Substitutions in an antibody Fv against dihydroneopterin aldolase

This site on a Sphingomonadales dihydroneopterin aldolase posed a problem of mixed chemistry. Two consecutive arginines shared the surface with acidic side chains, amides and nonpolar residues, so a binder had to accommodate both signs of charge while covering the greasy parts. All structures and binding effects here were model predictions, and experiments might show otherwise.

Target: MVPDRLKVRQSRILLDSLDVMTDIGFHEFEVGNPQRLLVTVEIWLEDVAPPADDDHGSAWNYDFLRSEVVRIAQERRYNLQETLVHAIFDRVAASRGVKALRVRSVKPDIYPDAAGVGVEIASYSGRSPE

Starting Fv: VH: DVQLQESGPSLVKPSQTLSLTCSVTGDSSSSGYWSWIRKFPGNRLEYMGYVYYDGDAGYNPSLKSRISITRDTSKNQYYLDLNSVTTEDTATYYCANGGMDYWGQGTLVTVSA VL: DIVLTQSPATLSVTPGNSVSLSCRASQSVENYLHWYQQKSHESPRLLIKAKGSRASGIPSRFSGSGSGTDFTLSINSVETEDFGMYFCQQLLSLLKTFGGGTKLEIK

The predicted pose of the binder on its target:
């Protein structure tokens, strides 16, 4: 039996730093010249209970998540990273079982002295949802 | 400067596959996606599709059952395959960069028995 | 899909006069519209870039205006080398559709 202080209280799905080429940016020279983005999506699940069985039907569909992020990022151009990140957020938020959501996009190649520059939005305050 | 050149057969028989190559030279620091476009005898332009640097491609819905666009980044070449051609596929075929400011010279492909 | 409708289909003009060519989109393309010139047996030549600036080397008699769904290419004081086909193209979607074109011909 698991002690109450050690019971699982959060369950999270993570798509971490997906590398995707995107036609993004508001400068004229950026139109038609895709840039590399690193997209992260974190989904906190409403159901934190362990799976009832070891069956893929009980698991979140990672392939769906990745496919939808790629589709949204590559079906049209965007001026701002914010617009893309909100589009991804809205698409994932429509899924069942999402308690909280965080979406981040980073341009890793803009500044030689920075790891990247980007935008992050979350459905919660602080470091993690409560 | 980027230079693009289309190459391939000028005559293809009906029901065969039309295969063309776009060779890109010059400023190879450009990254992005590459497009195929065709111009019919009546001066109508049709955007056929694109391929991203990473190999992902998108196609005009009117062609999606017959078209494939691929690339070989080591050769800086981009390929068009159009299956099951008819005489209505007779056109001048162009490749172009993502910004559409650089186009190849075009290659006329005639589909005839 | 985004459909671009160009009008008129043919425009006859005497050199020295000015003309305007129309391109209308079936839905907003914001300001991501290119204008091209194509003469017989040549590749299309970019005239007006998305966001409205002239492409490199394009004479100042060419200008583009409009946003959203309605766009205009203006040619002030048409010269004999300007005759040919003119196309618009949207770049909002990655399937970058073209208009049907306008033929500019000598009157």
């Amino acid at each position: 039996m698991v002690p109450d202080r050690l019971k699982v209280r959060q369950s999270r799905i993570l798509l971490d730093s997906l590398d995707v080429m995107t036609d993004i940016g508001f400068h004229e020279f950026e139109v038609g010249n895709p840039q590399r983005l690193l997209v992260t999506v974190e989904i906190w699940l409403e159901d934190v209970a362990p799976p009832a069985d070891d069956d893929h039907g009980s698991a979140w569909n990672y392939d769906f998540l990745r496919s939808e992020v790629v589709r949204i990022a590559q079906e049209r151009r965007y001026n701002l990273q914010e617009t893309l990140v909100h589009a991804i957020f809205d698409r994932v938020a429509a899924s069942r079982g999402v308690k909280a959501l965080r979406v981040r996009s980073v341009k890793p190649d803009i500044y030689p002295d920075a790891a990247g520059v980007g935008v992050e939005i979350a459905s919660y305050s602080g470091r993690s949802p409560e | 400067d980027v230079q693009l050149q289309e190459s391939g057969p000028s005559l293809v028989k009906p029901s065969q596959t039309l295969s063309l190559t776009c060779s890109v030279t010059g400023d190879s620091s450009s990254s992005g996606y590459w497009s195929w476009i065709r111009k019919f005898p009546g001066n109508r332009l049709e955007y056929m599709g694109y391929v991203y640097y990473d190999g992902d491609a998108g196609y005009n819905p009117s062609l999606k059952s017959r078209i494939s666009i691929t690339r070989d980044t080591s050769k800086n070449q981009y390929y068009l395959d159009l299956n099951s051609v008819t005489t209505e596929d007779t056109a001048t075929y162009y490749c172009a960069n993502g910004g559409m400011d650089y186009w190849g010279q075009g290659t006329l492909v005639t589909v005839s028995a | 899909d985004i459909v671009l409708t160009q009008s008129p289909a043919t425009l006859s003009v005497t050199p020295g006069n000015s003309v305007s060519l129309s391109c209308r989109a079936s839905q907003s393309v914001e300001n991501y519209l290119h204008w091209y010139q194509q003469k017989s047996h040549e590749s299309p030549r970019l005239l007006i870039k998305a966001k409205g600036s002239r492409a490199s080397g394009i004479p100042s008699r060419f200008s583009g205006s409009g946003s959203g769904t309605d766009f205009t290419l203006s040619i002030n004081s048409v010269e004999t080398e300007d005759f040919g086909m003119y196309f618009c193209q949207q770049l909002l979607s990655l399937l970058k559709t073209f208009g049907g074109g306008t033929k500019l011909e000598i009157k």

Binder residues carry H: (heavy) or L: (light), and target residues have no prefix. Numbering is sequential along each chain, not by an antibody scheme.

1. H:Y52F, L:Y32D, L:L92Y and L:L94M left the Fv a stronger predicted binder than the start, and all were kept. L:Tyr32 had hydrogen-bonded to Arg77 and Asn79, whereas L:Asp32 formed a salt bridge with Arg77. L:Tyr92 retained the backbone hydrogen bond to Arg77 and added packing and a hydrogen bond with Arg76. L:Met94 traded leucine's contact with Gln74 for Glu75 and Arg76, including a backbone bond to Glu75. H:Phe52 stayed against Pro34 and Gln74 but left Met21. Better engagement of both arginines probably helped, though no substitution was isolated.

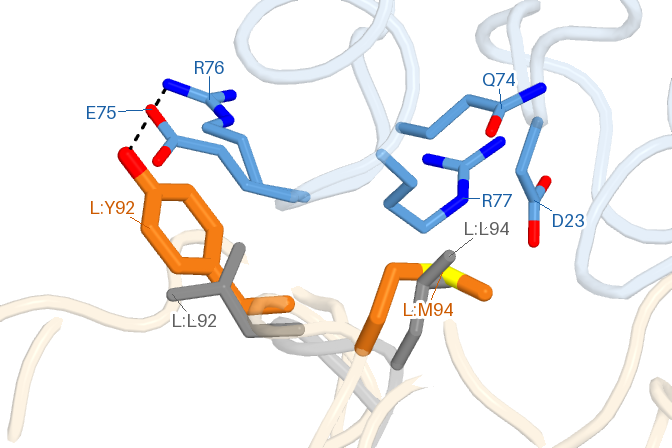
L:L94M and L:L92Y, old side chains in gray and new in orange, with target Asp23, Gln74, Glu75, Arg76 and Arg77 in blue. The close-ups each come from a single predicted structure, whose polar contacts are dashed; the text goes by what most predictions agree on, which may be fewer bonds.

2. Following H:Y33M, H:D54N and L:S93R, predicted affinity increased over the best design so far, and the set was carried forward. H:Met33 still lay against Pro34 but lacked the tyrosine's hydrogen bond to Asp23 and contact with Gly32. H:Asn54 grazed Met21, and L:Arg93 remained as peripheral as the serine. Elsewhere, the H:Gly99 backbone gained a hydrogen bond to Asn33, while L:Met94 exchanged Glu75 for Gln74. These mixed changes offered no clear cause for the gain.

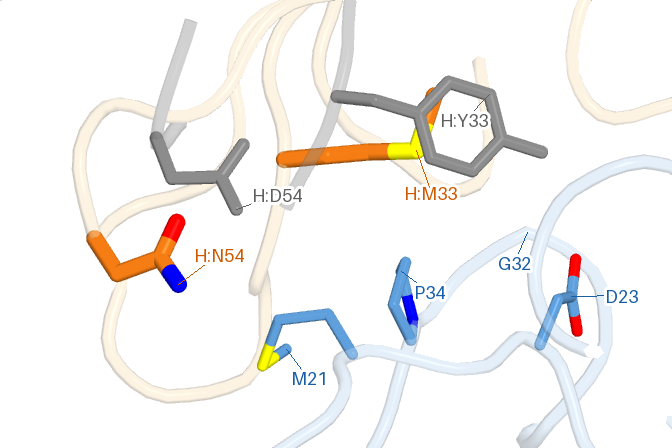
H:Y33M and H:D54N with target Met21, Asp23, Gly32 and Pro34.

3. H:Y53L, H:N54Q, H:G98A and L:Y92F amounted to a neutral change in computed binding and were not adopted. H:Leu53 lost Met21 as H:Gln54 picked it up, and H:Ala98 made only glancing contact. L:Phe92 lacked the hydroxyl that had bonded to Arg76 but preserved the ring packing and the backbone bond to Arg77. Either the hydroxyl mattered little or the other substitutions offset its loss.

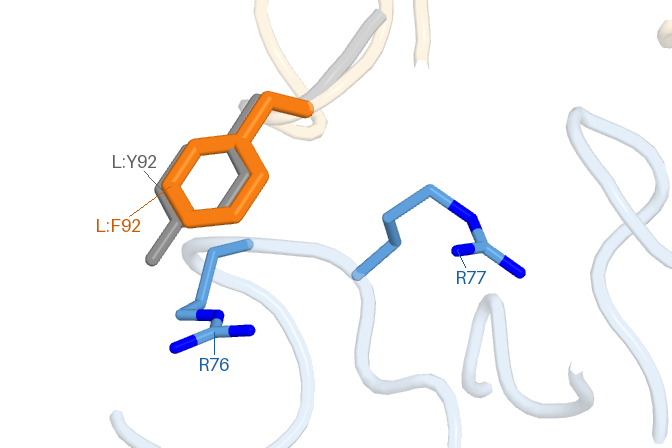
L:Y92F beside target Arg76 and Arg77.

4. H:Y50W, H:Y53I and L:N31D made for a better predicted binder, which became the best design so far. H:Ile53 rested on Met21 as the tyrosine had, while neither of the other positions touched the target steadily, before or after. L:Lys51 regained Phe26 and L:Met94 its backbone bond to Glu75, although H:Gly99 lost one to Gly32. The benefit may have been indirect, through loop shape or electrostatics.

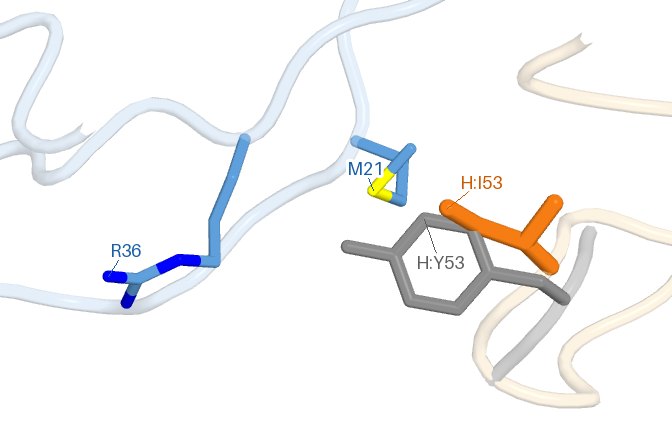
H:Y53I with target Met21 and Arg36.

5. The variant with H:G32S, H:F52Y, H:G98L and L:R93V was predicted to bind far more weakly than the best design so far and was dropped. H:Ser32 added a hydrogen bond to the Pro34 backbone, H:Leu98 covered Gly32 through Pro34, L:Val93 met Arg76, and H:Tyr52 kept the phenylalanine's partners. The contacts did not explain the loss. Replacing two glycines may have strained the loops, since glycine allows backbone angles that other residues resist.

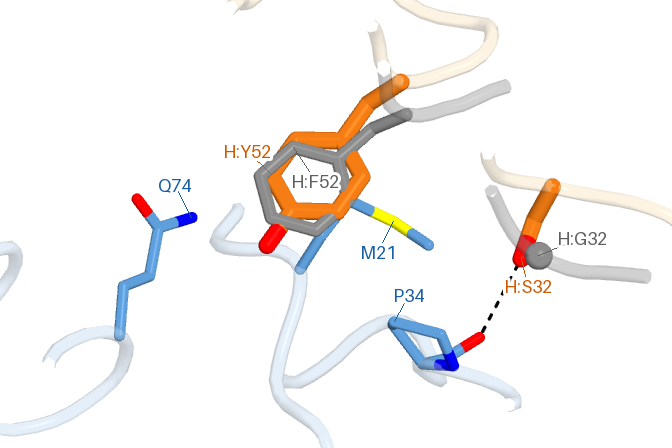
H:F52Y and H:G32S with target Met21, Pro34 and Gln74.

6. H:M33F, H:F52T and L:K51Q yielded a binder expected to grip far less firmly, and none was kept. H:Phe33 preserved the Pro34 contact, but the small H:Thr52 reached only Met21, where the ring had also spanned Pro34 and Gln74. L:Lys51, despite its nearness to the like-charged Arg77, had lain along Phe26, Glu28 and Val31 and bonded to Asn79. L:Gln51 offered only a hydrogen bond to the Phe26 backbone. Reduced packing on both chains was a plausible cause.

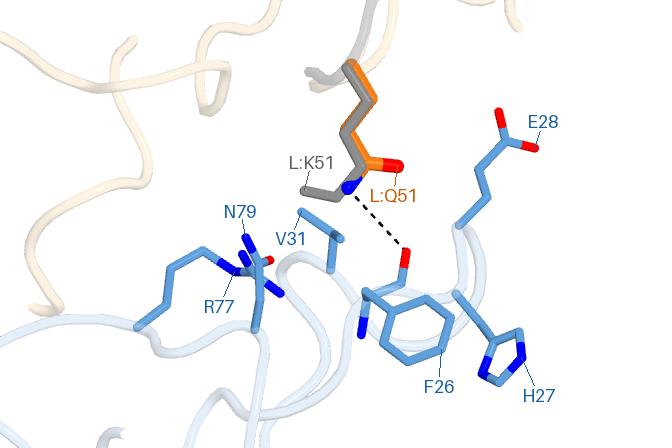
L:K51Q among target Phe26, His27, Glu28, Val31, Arg77 and Asn79.

7. H:F52W and L:M94Q left the Fv a weaker binder in the model and were discarded. The larger H:Trp52 packed against the same residues as phenylalanine. L:Gln94 held the backbone bond to Glu75 but lost methionine's packing on Gln74. Either the extra ring bulk or the more polar side chain could have been responsible.

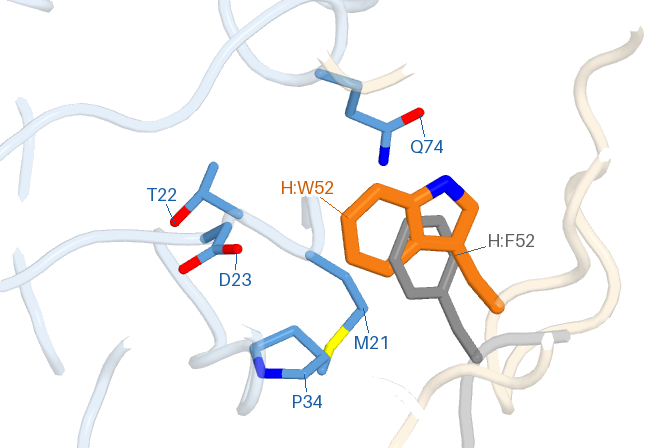
H:F52W with target Met21, Thr22, Asp23, Pro34 and Gln74.

8. After H:G32S, L:K51R and L:Y92P, computed affinity decreased sharply, so the best design so far stood. L:Pro92 kept the backbone bond to Arg77 but gave up Arg76, and the salt bridge from L:Glu30 to Arg76 also disappeared. L:Arg51 bonded to the Phe26 backbone and Asn79 without the lysine's packing, and H:Ser32 again bonded to Pro34. The looser hold on Arg76 probably contributed.

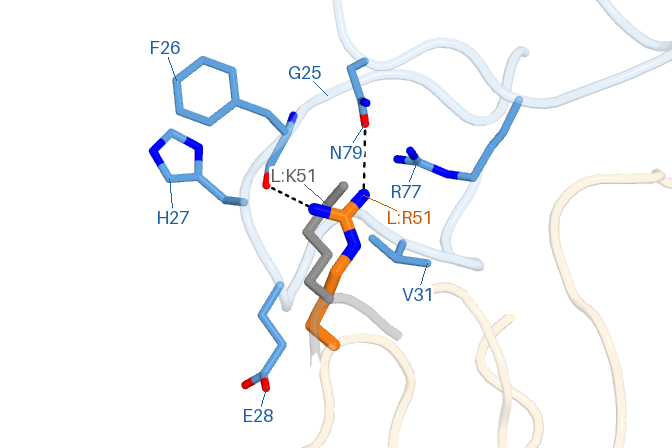
L:K51R with target residues including Phe26, Glu28, Val31, Arg77 and Asn79.

9. H:G58A and L:K96R were a predicted improvement, and both were retained. H:Ala58, like the glycine, had no steady target contact, and L:Arg96 only brushed Asp23 and Gly32. The clearer gains came at neighbours in the second heavy-chain loop: H:Trp50 settled against Gln74, H:Asp56 hydrogen-bonded to it, and H:Asn54 packed against Met21. Alanine may have steadied that loop, although it was never tried alone.

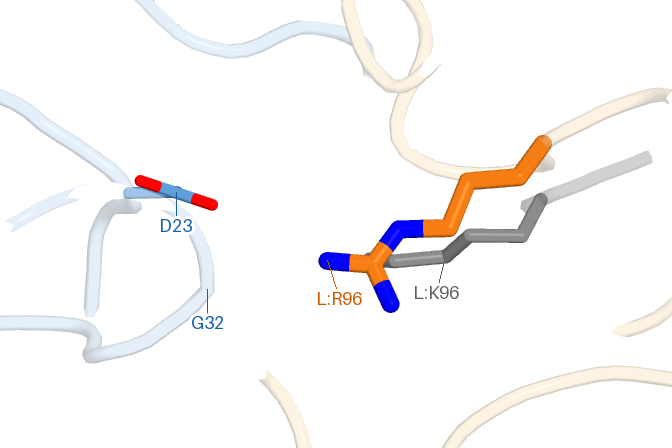
L:K96R near target Asp23 and Gly32.

10. H:W50T and L:Y92R made for a much worse modelled binder and were set aside. H:Thr50 did not reach Gln74, which also lost H:Phe52 and H:Asp56. L:Arg92 maintained the backbone bond to Arg77 but put a positive charge beside Arg76 in place of the tyrosine's packing and hydrogen bond. The L:Glu30 salt bridge broke as well. Charge repulsion and an uncovered Gln74 were both likely costs.

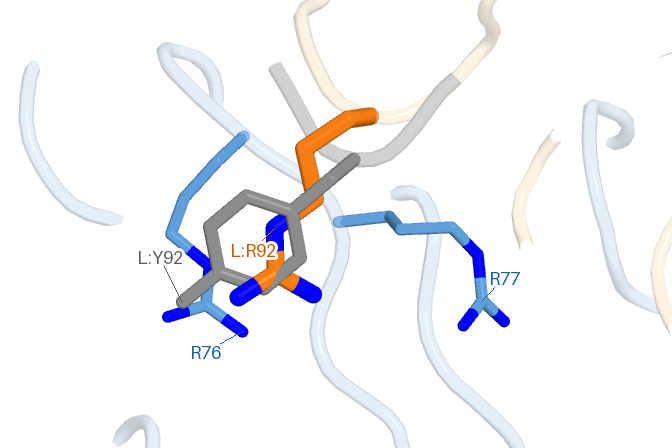
L:Y92R beside target Arg76 and Arg77.

11. The H:G32N, L:D32N and L:L91P variant was computed to bind more weakly than the best design so far and went no further. Neutral L:Asn32 lost the aspartate's salt bridge and packing with Arg77. H:Asn32 engaged Met21 and Pro34, but H:Ile53 and H:Asn54 came off Met21, and H:Trp50 off Gln74. New contacts from L:Pro91 to Val31 and L:Arg96 to Asp23 apparently did not compensate.

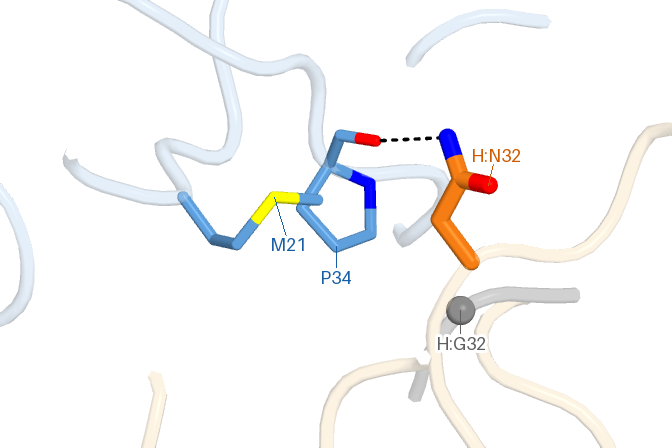
H:G32N with target Met21 and Pro34.

12. H:G32Y, L:K49H and L:R93Y yielded a looser predicted grip and were not kept. The framework residue L:Lys49 had formed a salt bridge with Glu28, which histidine, usually uncharged, reduced to a hydrogen bond. H:Tyr32 met Met21 as H:Ile53 lost it, and L:Tyr93 met Arg76 as the L:Glu30 bridge vanished. The new rings seemed a poor exchange for these charge pairs.

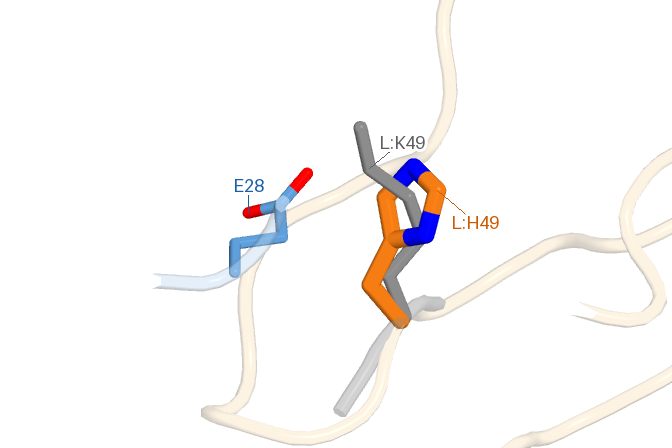
L:K49H beside target Glu28.

13. H:S30D and H:I53V left the Fv about as good a predicted binder, and the best design so far was unchanged. H:Ser30 had only skimmed Asn33, so little was lost when aspartate made no steady contact. H:Val53 still reached Met21, suggesting that a smaller branched side chain sufficed.

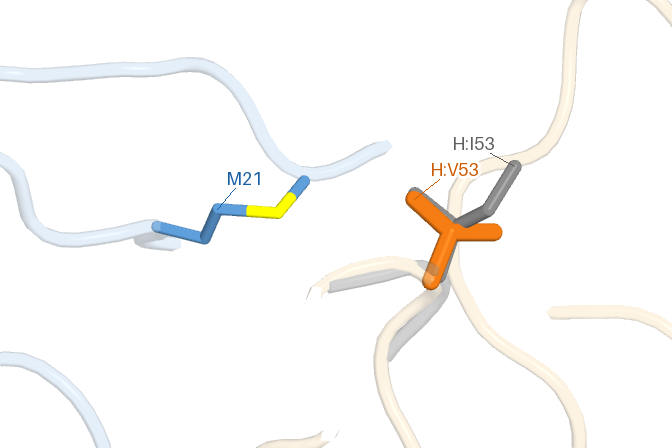
H:I53V beside target Met21.

14. Following L:E30D and L:L91N, predicted affinity decreased steeply, and the pair was rejected. L:Asp30 had the same charge as glutamate but was one methylene shorter, and it lost both the Arg76 salt bridge and the Asn79 hydrogen bond. L:Asn91, like the leucine, hardly met Val31 or Arg77, yet L:Ala50 lost its packing on Val31 and L:Lys51 on Phe26 and Glu28. Insufficient reach was a likely cause, though the asparagine may also have unsettled nearby loops.

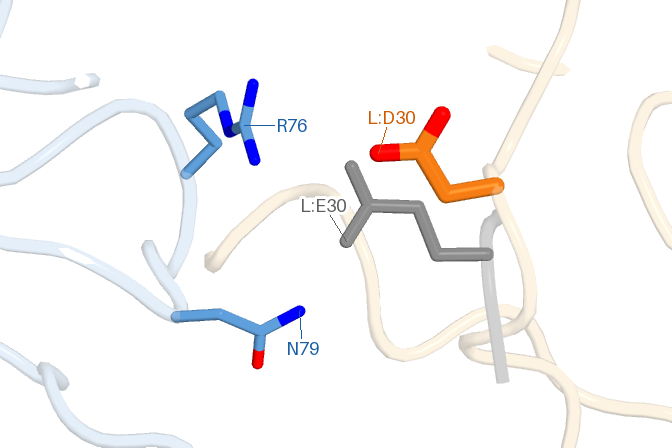
L:E30D with target Arg76 and Asn79.

The best design overall came from step 9 and combined the substitutions of steps 1, 2, 4 and 9. It was predicted to bind far better than the start, with a confidently modelled interface.

Final Fv: VH: DVQLQESGPSLVKPSQTLSLTCSVTGDSSSSGMWSWIRKFPGNRLEYMGWVFINGDAAYNPSLKSRISITRDTSKNQYYLDLNSVTTEDTATYYCANGGMDYWGQGTLVTVSA VL: DIVLTQSPATLSVTPGNSVSLSCRASQSVEDDLHWYQQKSHESPRLLIKAKGSRASGIPSRFSGSGSGTDFTLSINSVETEDFGMYFCQQLYRMLRTFGGGTKLEIK

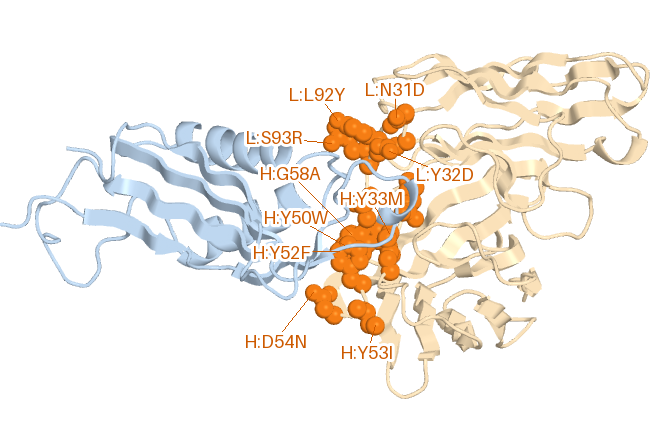
The final complex, with the target pale blue, the binder pale orange and side chains that differ from the start as orange spheres.

The predictions favored a light chain that met the target's arginines with acids and a ring: a long L:Glu30 for Arg76, L:Asp32 for Arg77, and an aromatic at L:92 lying against Arg76. L:Lys49 and L:Ser53 held Glu28, L:Lys51 packed along Phe26 and Glu28, and L:Met94 covered Gln74 through Arg76. On the heavy chain they favored mostly nonpolar cover, with H:Phe52 across Met21, Pro34 and Gln74, H:Trp50 on Gln74, H:Met33 on Pro34, and isoleucine or valine at H:53 on Met21.

They disfavored shortening or neutralizing those acids, placing arginine or proline at L:92, and replacing H:Gly32, H:Phe52, L:Lys49 or L:Lys51. Every variant that lost the salt bridge from L:Glu30 to Arg76 had weaker predicted binding, and added contacts did not guarantee a gain. Because substitutions always came in groups, each single-position preference remained an inference.